# Antibody variants against a Eubacteriales transcriptional regulator

The target is a transcriptional regulator from Eubacteriales, or possibly one domain of it.

Target sequence: MYLKRLRELREDHDLKQTDIAKLLGIHQPVYSRYERGYQNIPLEHLVKLADFYQVSLDYIFERTEEK

Starting antibody Fv, with each chain numbered sequentially: VH: EVQLVESGGGLMRPGGSLKLSCAASGFTISDYQVSWVRQTPEKRLEWVAYISQDGSQKYYADTEKGRFTISRDNAKNTLYLQLSSLKIEDTAMYYCVRREKAKLFADYWGQGTSVTVSS VL: DIKMTQSPSSMYASLGERVTFTCKASQDVIKLVSWFQQRPGKSPKTLIYRADKLEDGVPSRFSGSGSGQDYSLTISSLEYEDMGVYFCLQGFSEIPTFGGGTKLELK

Computed backbone of the complex, before any changes:
Amino acid sequence: MYLKRLRELREDHDLKQTDIAKLLGIHQPVYSRYERGYQNIPLEHLVKLADFYQVSLDYIFERTEEK
Amino acid sequence: EVQLVESGGGLMRPGGSLKLSCAASGFTISDYQVSWVRQTPEKRLEWVAYISQDGSQKYYADTEKGRFTISRDNAKNTLYLQLSSLKIEDTAMYYCVRREKAKLFADYWGQGTSVTVSS
Amino acid sequence: DIKMTQSPSSMYASLGERVTFTCKASQDVIKLVSWFQQRPGKSPKTLIYRADKLEDGVPSRFSGSGSGQDYSLTISSLEYEDMGVYFCLQGFSEIPTFGGGTKLELK
């Protein structure tokens, strides 16, 4: 599943993929695959990113425009 | 104007319980992470607890494990902290703090409510 | 838990001096560091977020810098209203942690 808002949120906060990988405790190539949609991101990581960016899961899934 | 107003503090004996309130205005509390932070008499700042934006996750500092409960009432736009099994070390000014979305950190602090625990 | 170490615990400075506060994290916190000012009898106020970004309404004499484990806050020319305690905070871990603070006194 491609979640384009993950890249948008990261870039909007001036963060590198390596920064997010450190935040999640994973290697950067793994996070890169999540962000590009080549591998599904685990729910634990999604929840952590939603809390970190202070957005809903519905926003990340493009089910709302409200952050 | 964003405001956070804490209340419910007081003087308590060890082992007692107290419920702190934080009334939010100027924003919808369920759109943000809102936290409790305390400042000890020695002026040290400690993050106590927060609730995730969607309310599904609650986070507590290890030092408060099992004694405090964070909650919110969206209809009243209010955050709560239930303090139980109070210790002298829990004496502090308790602040309600909002984490600003674009800045990824807390930047709105209330005025605080004082909790004193003494025998 | 990530420990944030601030030293010294207090410092003295004269009006117009350049003052630098330091904060060391026990691990890399990827610039997720904020700085707060607490004037006597007041609640803390955010000065700097994400290591080097100035909060709206904060005077330009304040600046932040750092990366990895080492962070600093600088007042380019000290003014009387800058007296108080300065705290750093890391927002990298699930539970943020504060430094112990540095008290700034005139003279």
């Amino acid at each position: 599943m491609y979640l384009k808002r993950l890249r948008e949120l990261r870039e909007d906060h001036d963060l590198k993929q390596t920064d997010i990988a450190k935040l999640l405790g994973i290697h950067q190539p793994v996070y890169s695959r999540y962000e590009r949609g080549y591998q599904n991101i685990p729910l634990e990581h999604l929840v952590k990113l939603a809390d970190f960016y202070q957005v809903s899961l519905d926003y990340i899934f493009e089910r709302t425009e409200e952050k | 104007e964003v405001q956070l107003v804490e209340s419910g503090g007081g003087l308590m004996r060890p082992g007692g319980s107290l419920k702190l309130s934080c009334a939010a205005s100027g924003f919808t509390i369920s759109d943000y992470q809102v936290s409790w932070v305390r400042q000890t008499p020695e002026k040290r700042l400690e993050w106590v607890a927060y609730i995730s934006q969607d309310g599904s996750q609650k986070y507590y500092a290890d030092t408060e494990k099992g004694r405090f409960t964070i909650s919110r009432d969206n209809a009243k736009n209010t955050l709560y902290l239930q303090l139980s099994s109070l210790k002298i070390e829990d004496t502090a000014m308790y602040y309600c703090v909002r984490r600003e979305k674009a800045k990824l950190f807390a930047d709105y602090w209330g005025q605080g409510t004082s909790v004193t625990v003494s025998s | 838990d990530i420990k944030m170490t601030q030293s010294p615990s207090s410092m003295y400075a004269s009006l117009g001096e350049r003052v630098t506060f330091t904060c060391k994290a026990s691990q890399d916190v990827i610039k997720l560091v904020s700085w707060f000012q607490q004037r006597p009898g007041k609640s803390p106020k955010t000065l700097i977020y994400r290591a080097d970004k100035l909060e709206d309404g904060v005077p330009s004499r304040f600046s932040g810098s750092g990366s990895g484990q080492d962070y600093s806050l600088t007042i380019s020319s000290l003014e009387y209203e800058d007296m108080g305690v300065y705290f750093c905070l890391q927002g990298f871990s699930e539970i943020p942690t504060f430094g112990g603070g540095t008290k700034l006194e005139l003279k």

Every structure and binding effect described here was predicted by computation, and none was measured.

## The heavy-chain loops

Trial 1 combined heavy-chain A102G and F105L, both in CDR-H3, and predicted affinity increased. Position 102 only grazed target H13 as either alanine or glycine, and position 105 had no lasting contact before or after. Heavy-chain Q33 even lost its hold on target D51 and Q54, so the contacts do not explain the gain. A more flexible backbone or a smaller side chain may have helped the loop settle. Both changes were kept.

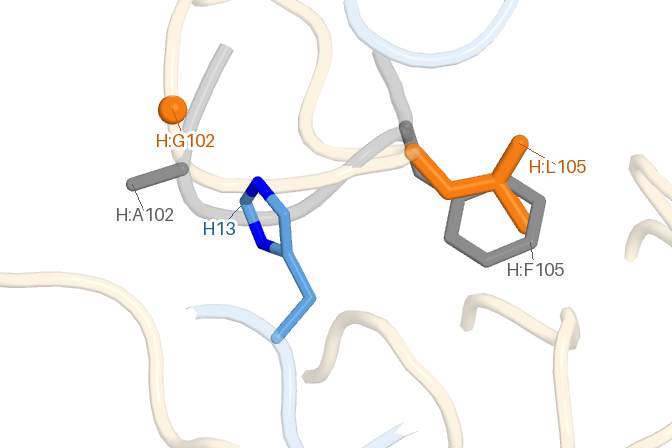
Heavy-chain A102G and F105L near target H13, with old side chains in gray, new ones in orange and target residues in blue. Each close-up shows one of several predicted models, with close polar atoms joined by dashes; the description keeps to bonds found in a majority of the models.

In trial 2, heavy-chain S52Q in CDR-H2 scored far below the best design so far. The serine had hardly reached target D51, whereas the longer glutamine hydrogen-bonded to it, and other contacts appeared, including a salt bridge from light-chain K53 to target D14. However, heavy-chain Q57 left target V47, and heavy-chain E100 lost its backbone hydrogen bond to target Q54. In this background, the rearrangement may have cost more than the new bonds supplied. The change was dropped.

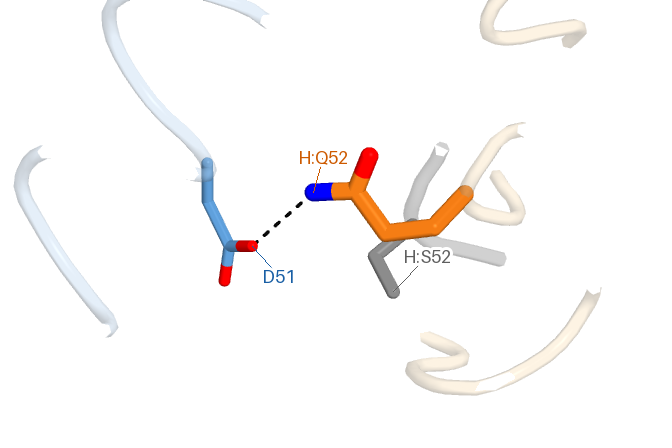
Heavy-chain S52Q beside target D51.

Trial 3 tested heavy-chain Q57Y, also in CDR-H2, and computed binding went down. Both side chains rested against target V47. An aromatic ring can be a good partner for valine, but here it added no new interaction, and the contacts leave the decline unexplained. Glutamine stayed.

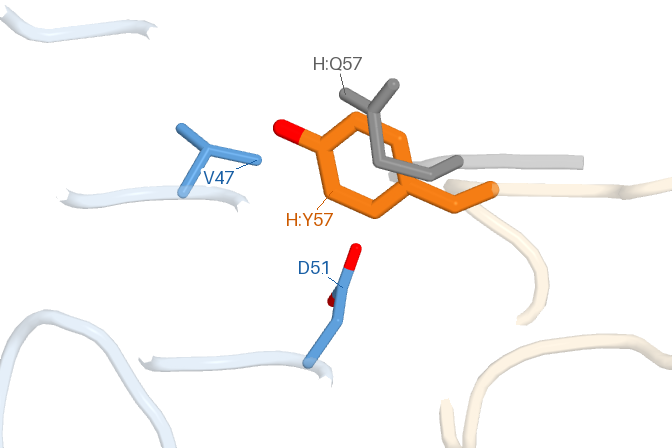
Heavy-chain Q57Y with target V47 and D51.

Heavy-chain E100T and G102P, paired in trial 4, were predicted to be very harmful. E100 had bonded to target Q54 through its backbone, while threonine made no persistent contact. Proline, like glycine, only brushed target H13. A branched threonine and a rigid proline both restrict the backbone, so either could have bent CDR-H3 out of shape. The contact from heavy-chain Q33 to target Q54 and the bridge from light-chain K53 to target D14 showed up again, but the pair was discarded.

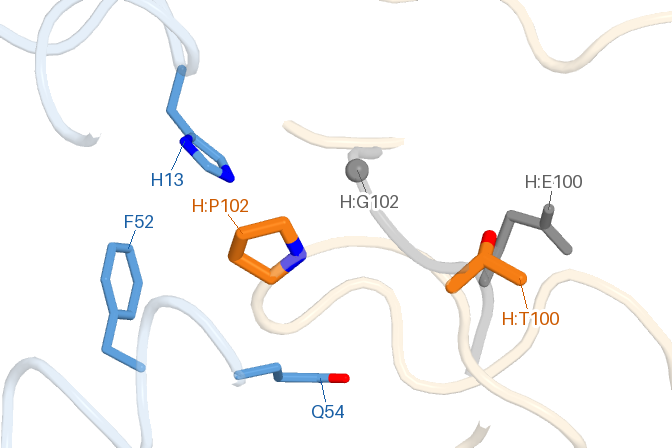
Heavy-chain G102P and E100T with target H13, F52 and Q54, the old binder laid onto the new pose.

## Both chains around target K22, F52 and Q54

Trial 5 brought together heavy-chain L104Y, light-chain D28E and light-chain F92L, and predicted affinity decreased sharply. Heavy-chain L104 in CDR-H3 had nestled against target H13 and F52. Light-chain D28 in CDR-L1 had formed a salt bridge with target K22, and light-chain F92 in CDR-L3 had covered target K22 and L23. The variant could not be placed reliably on the target, so its contacts are unknown. Tyrosine may have been too bulky, glutamate too long or leucine too small for the respective site. None was retained.

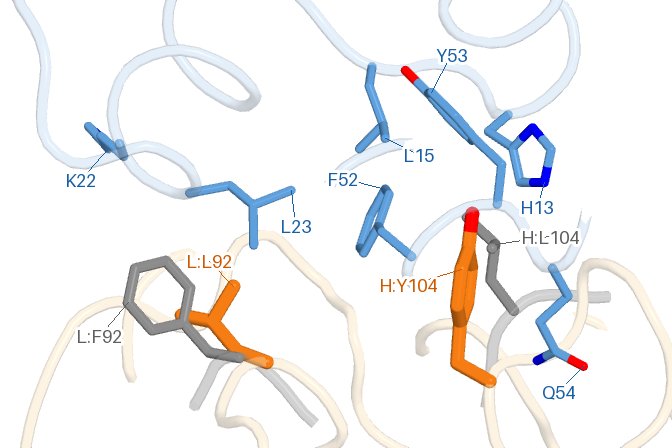
Heavy-chain L104Y and light-chain F92L with target H13, L15, K22, L23, F52, Y53 and Q54.

With heavy-chain Y59Q and L104K plus light-chain D28E, the trial 6 variant was far inferior by the score and was set aside. Its binding mode was also uncertain. The changes removed the CDR-H2 tyrosine that had hydrogen-bonded to target D51, lengthened the acidic partner of target K22, and put a charge where leucine had met target H13 and F52. Burying lysine against aromatic rings can carry a high cost in lost hydration, though any of these changes could have contributed.

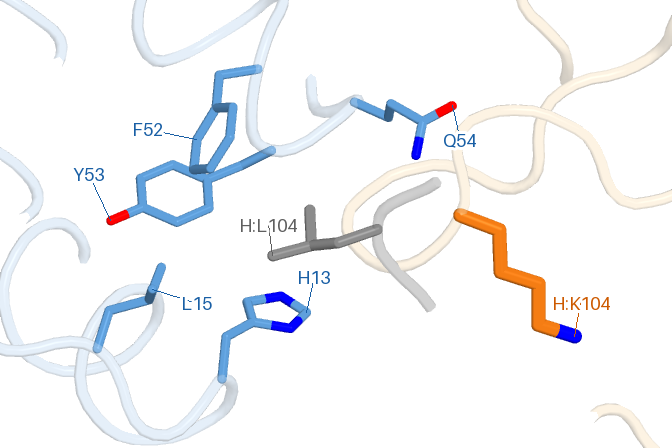
Heavy-chain L104K with target H13, L15, F52, Y53 and Q54, the variant laid onto the earlier design's pose.

Trial 7 made heavy-chain S52T and L104P together with light-chain L32V, and computed binding fell steeply. Threonine remained at the fringe of target D51, and the CDR-L1 valine still touched target F52, as leucine had. Proline, however, gave up the contacts of heavy-chain L104 with target H13 and F52. Heavy-chain Q57, Y59 and E100 also lost their partners, although light-chain K53 reached target D14. The pattern suggests that CDR-H3 lost a hydrophobic anchor and the heavy chain shifted. These changes were not kept.

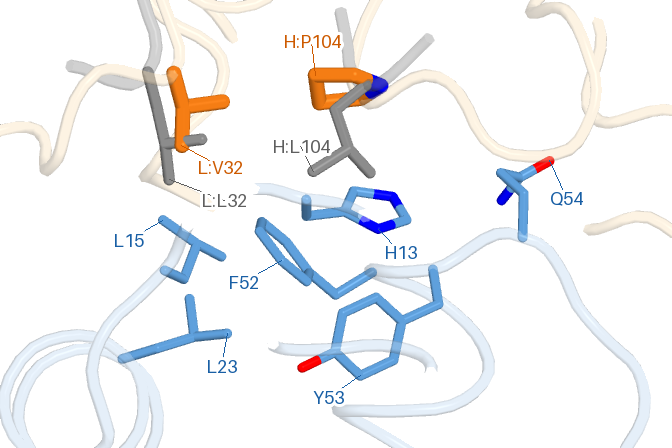
Heavy-chain L104P and light-chain L32V with target H13, L15, L23, F52, Y53 and Q54.

In trial 8, heavy-chain Q53K with light-chain I95P scored well below the best design so far, by a large margin. The CDR-H2 glutamine had skimmed target Q54, V55, S56 and K67, and the CDR-L3 isoleucine had made no regular contact. No dependable pose emerged for the variant. The new lysine might have been repelled by target K67, or proline might have reshaped CDR-L3. Both changes were dropped.

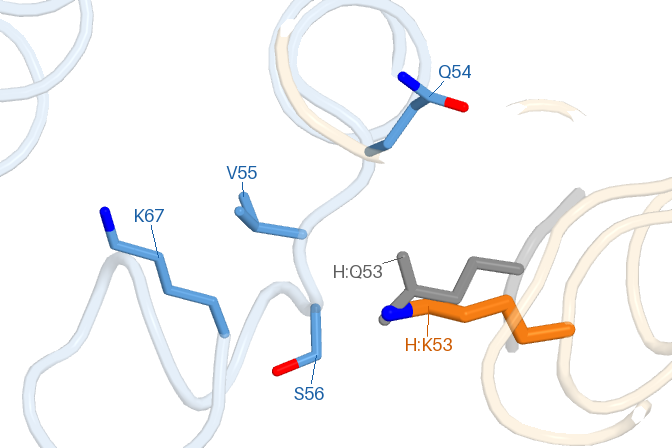
Heavy-chain Q53K with target Q54, V55, S56 and K67, the variant laid onto the earlier design's pose.

## CDR-L2 and CDR-H2

Trial 9 tested light-chain R50Q in CDR-L2, and predicted affinity increased greatly. Arginine had hydrogen-bonded to the backbone of target H13 and pressed against that residue. Glutamine preserved the bond without the close packing. Light-chain K53 formed its salt bridge with target D14, while heavy-chain D54 came near the like charge of target D51.

That salt bridge had also appeared in much lower-scoring variants, so it is unlikely to be the whole explanation. A smaller, neutral donor may have satisfied the target backbone with less crowding and without partly burying a charge. This variant became the best design so far.

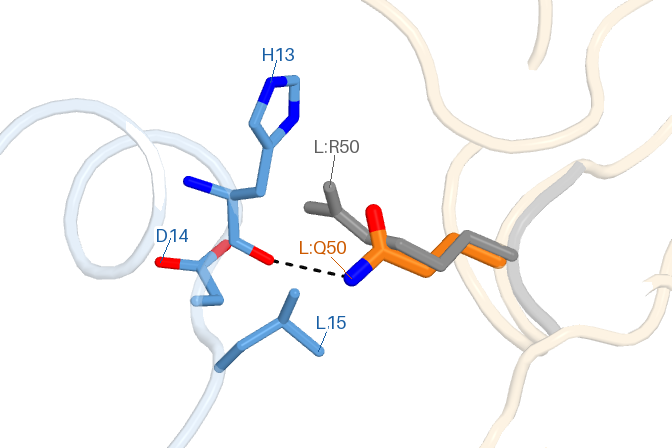
Light-chain R50Q with target H13, D14 and L15.

Heavy-chain S52Q and G55N with light-chain S93G, in trial 10, left computed binding about the same. Glutamine lay against target D51 without a hydrogen bond, the new CDR-H2 asparagine only grazed that residue, and light-chain position 93 in CDR-L3 stayed out of contact. Heavy-chain D54 was no longer close to target D51. Relieving that repulsion brought no net benefit, perhaps because giving up one glycine and adding another had costs in the loops. The set was not adopted.

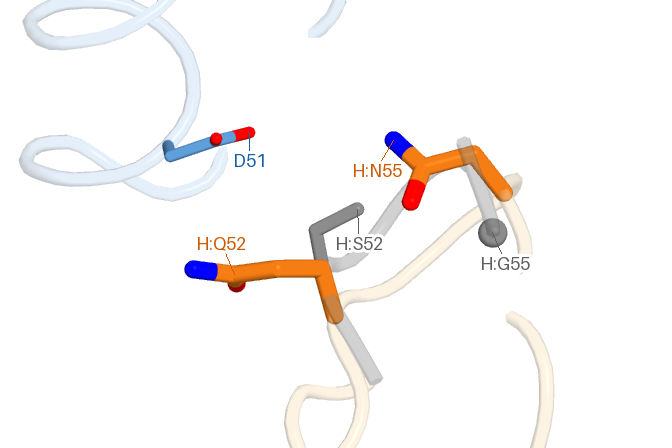
Heavy-chain S52Q and G55N beside target D51.

## CDR-H3 and CDR-L1

Trial 11 paired heavy-chain R99Y with light-chain L32P and was predicted to be severely harmful. The CDR-H3 arginine had lain along target Q54, and the leucine against target F52. The variant's position on the target was unresolved. A stiff ring may have fitted poorly in place of the flexible arginine, or proline may have distorted CDR-L1. The original residues stayed.

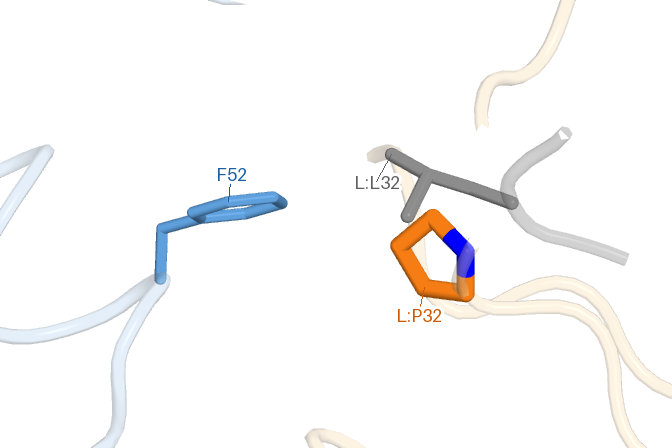
Light-chain L32P beside target F52.

For trial 12, the changes were heavy-chain G102I and L104D, and predicted affinity decreased heavily. Glycine had sat at the edge of target H13, while leucine had fitted against target H13, L15 and F52. Again the model found no convincing arrangement. Aspartate is short and charged, a poor match for this largely nonpolar patch, and isoleucine may have crowded the loop. Neither went forward.

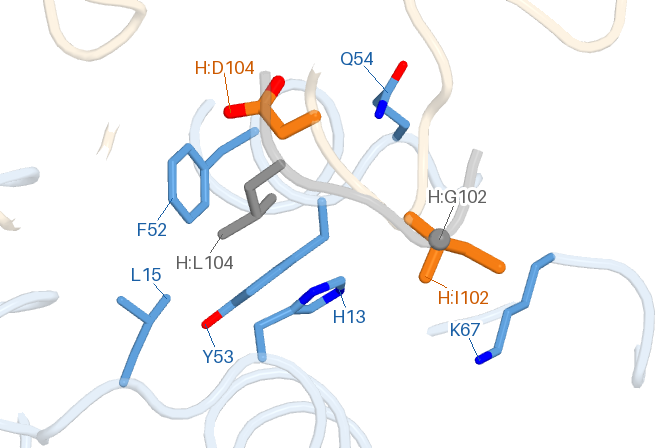
Heavy-chain L104D and G102I with target H13, L15, F52, Y53, Q54 and K67, the variant laid onto the earlier design's pose.

Heavy-chain K103E and light-chain L32G, in trial 13, scored far below the best design so far and were discarded. The CDR-H3 lysine had bonded to target Q54 through its backbone, which glutamate could in principle also do, though with the opposite charge. Glycine removed the side chain that had touched target F52. With no trustworthy pose, the charge reversal and the lost packing both remain possible causes.

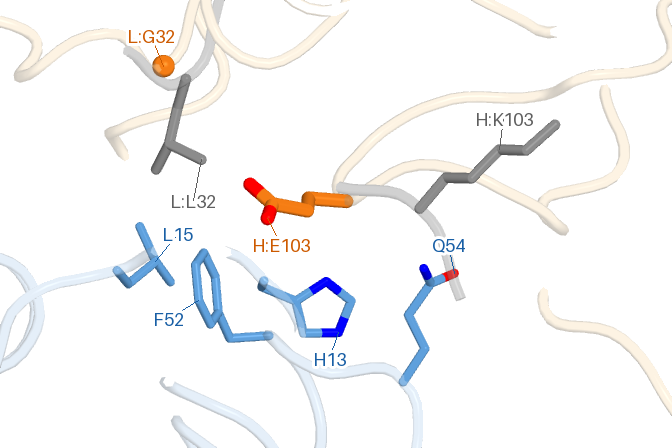
Heavy-chain K103E and light-chain L32G with target H13, L15, F52 and Q54, the variant laid onto the earlier design's pose.

## Around target D51 and K22

Trial 14 combined heavy-chain S52Q, A106V and D107Y, and computed binding went up. Glutamine now both leaned on target D51 and hydrogen-bonded to it. Heavy-chain R99 gained a hydrogen bond to the backbone of target F52, and heavy-chain D54 no longer sat near target D51. Positions 106 and 107 in CDR-H3 had no sustained target contact before or after, so any effect of theirs was probably through loop shape or charge. Given the earlier results with S52Q, the gain cannot be assigned to it alone. All three changes were kept.

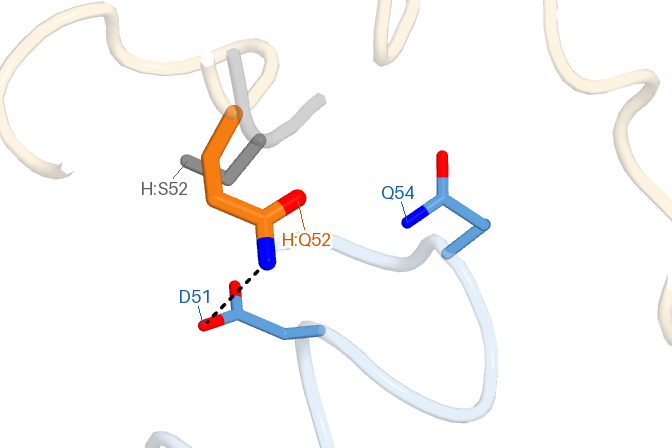
Heavy-chain S52Q with target D51 and Q54.

In trial 15, light-chain F92Y was inferior by the score. Tyrosine maintained the ring's contacts with target K22 and L23 and added a hydrogen bond to the K22 backbone. That bond may not have repaid the cost of stripping water from the hydroxyl, although the contacts alone do not account for the decline. Phenylalanine stayed.

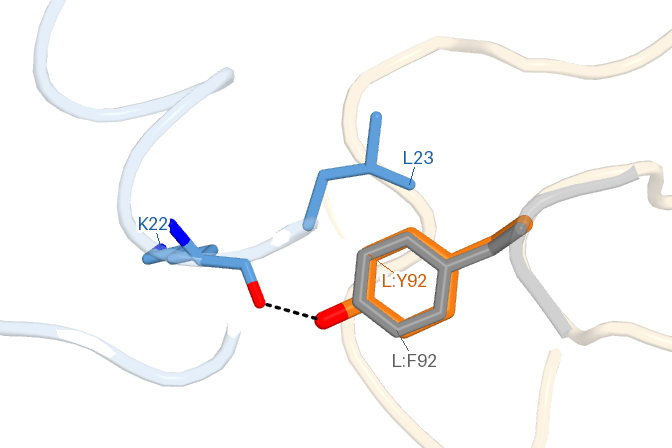
Light-chain F92Y with target K22 and L23.

## The interface as a whole

The best design overall came from trial 14 and carried heavy-chain S52Q, A102G, F105L, A106V and D107Y with light-chain R50Q. It scored far above the starting design, and its interface was predicted with confidence.

Final sequence: VH: EVQLVESGGGLMRPGGSLKLSCAASGFTISDYQVSWVRQTPEKRLEWVAYIQQDGSQKYYADTEKGRFTISRDNAKNTLYLQLSSLKIEDTAMYYCVRREKGKLLVYYWGQGTSVTVSS VL: DIKMTQSPSSMYASLGERVTFTCKASQDVIKLVSWFQQRPGKSPKTLIYQADKLEDGVPSRFSGSGSGQDYSLTISSLEYEDMGVYFCLQGFSEIPTFGGGTKLELK

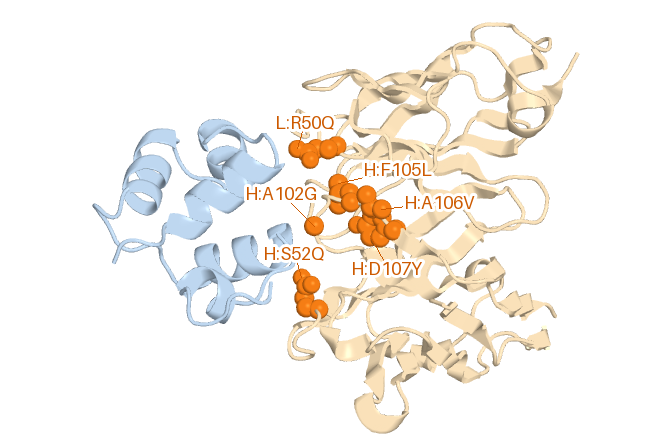
The final complex, with the target in pale blue, the binder in pale orange and side chains that differ from the start as orange spheres.

The predictions favor nonpolar side chains on the target's helical surface: heavy-chain L104 against H13 and F52, light-chain L32 against F52, light-chain I30 along D19 and K22, and light-chain F92 over K22 and L23. Every variant that replaced heavy-chain L104 or light-chain L32 scored far lower, though each carried other changes too.

Around this core, they favor a neutral donor, light-chain Q50, at the backbone of target H13, the clearest gain from a single change. Light-chain D28 and K53 supplied opposite charges for target K22 and D14. Heavy-chain R99 engaged target Q54 and the F52 backbone, while heavy-chain Q52 suited target D51 only in some backgrounds.

The predictions argue against charge or bulk at heavy-chain 104, tyrosine at heavy-chain 57 or light-chain 92, and, more tentatively, prolines in the binding loops. An extra hydrogen bond was not enough on its own to raise predicted affinity.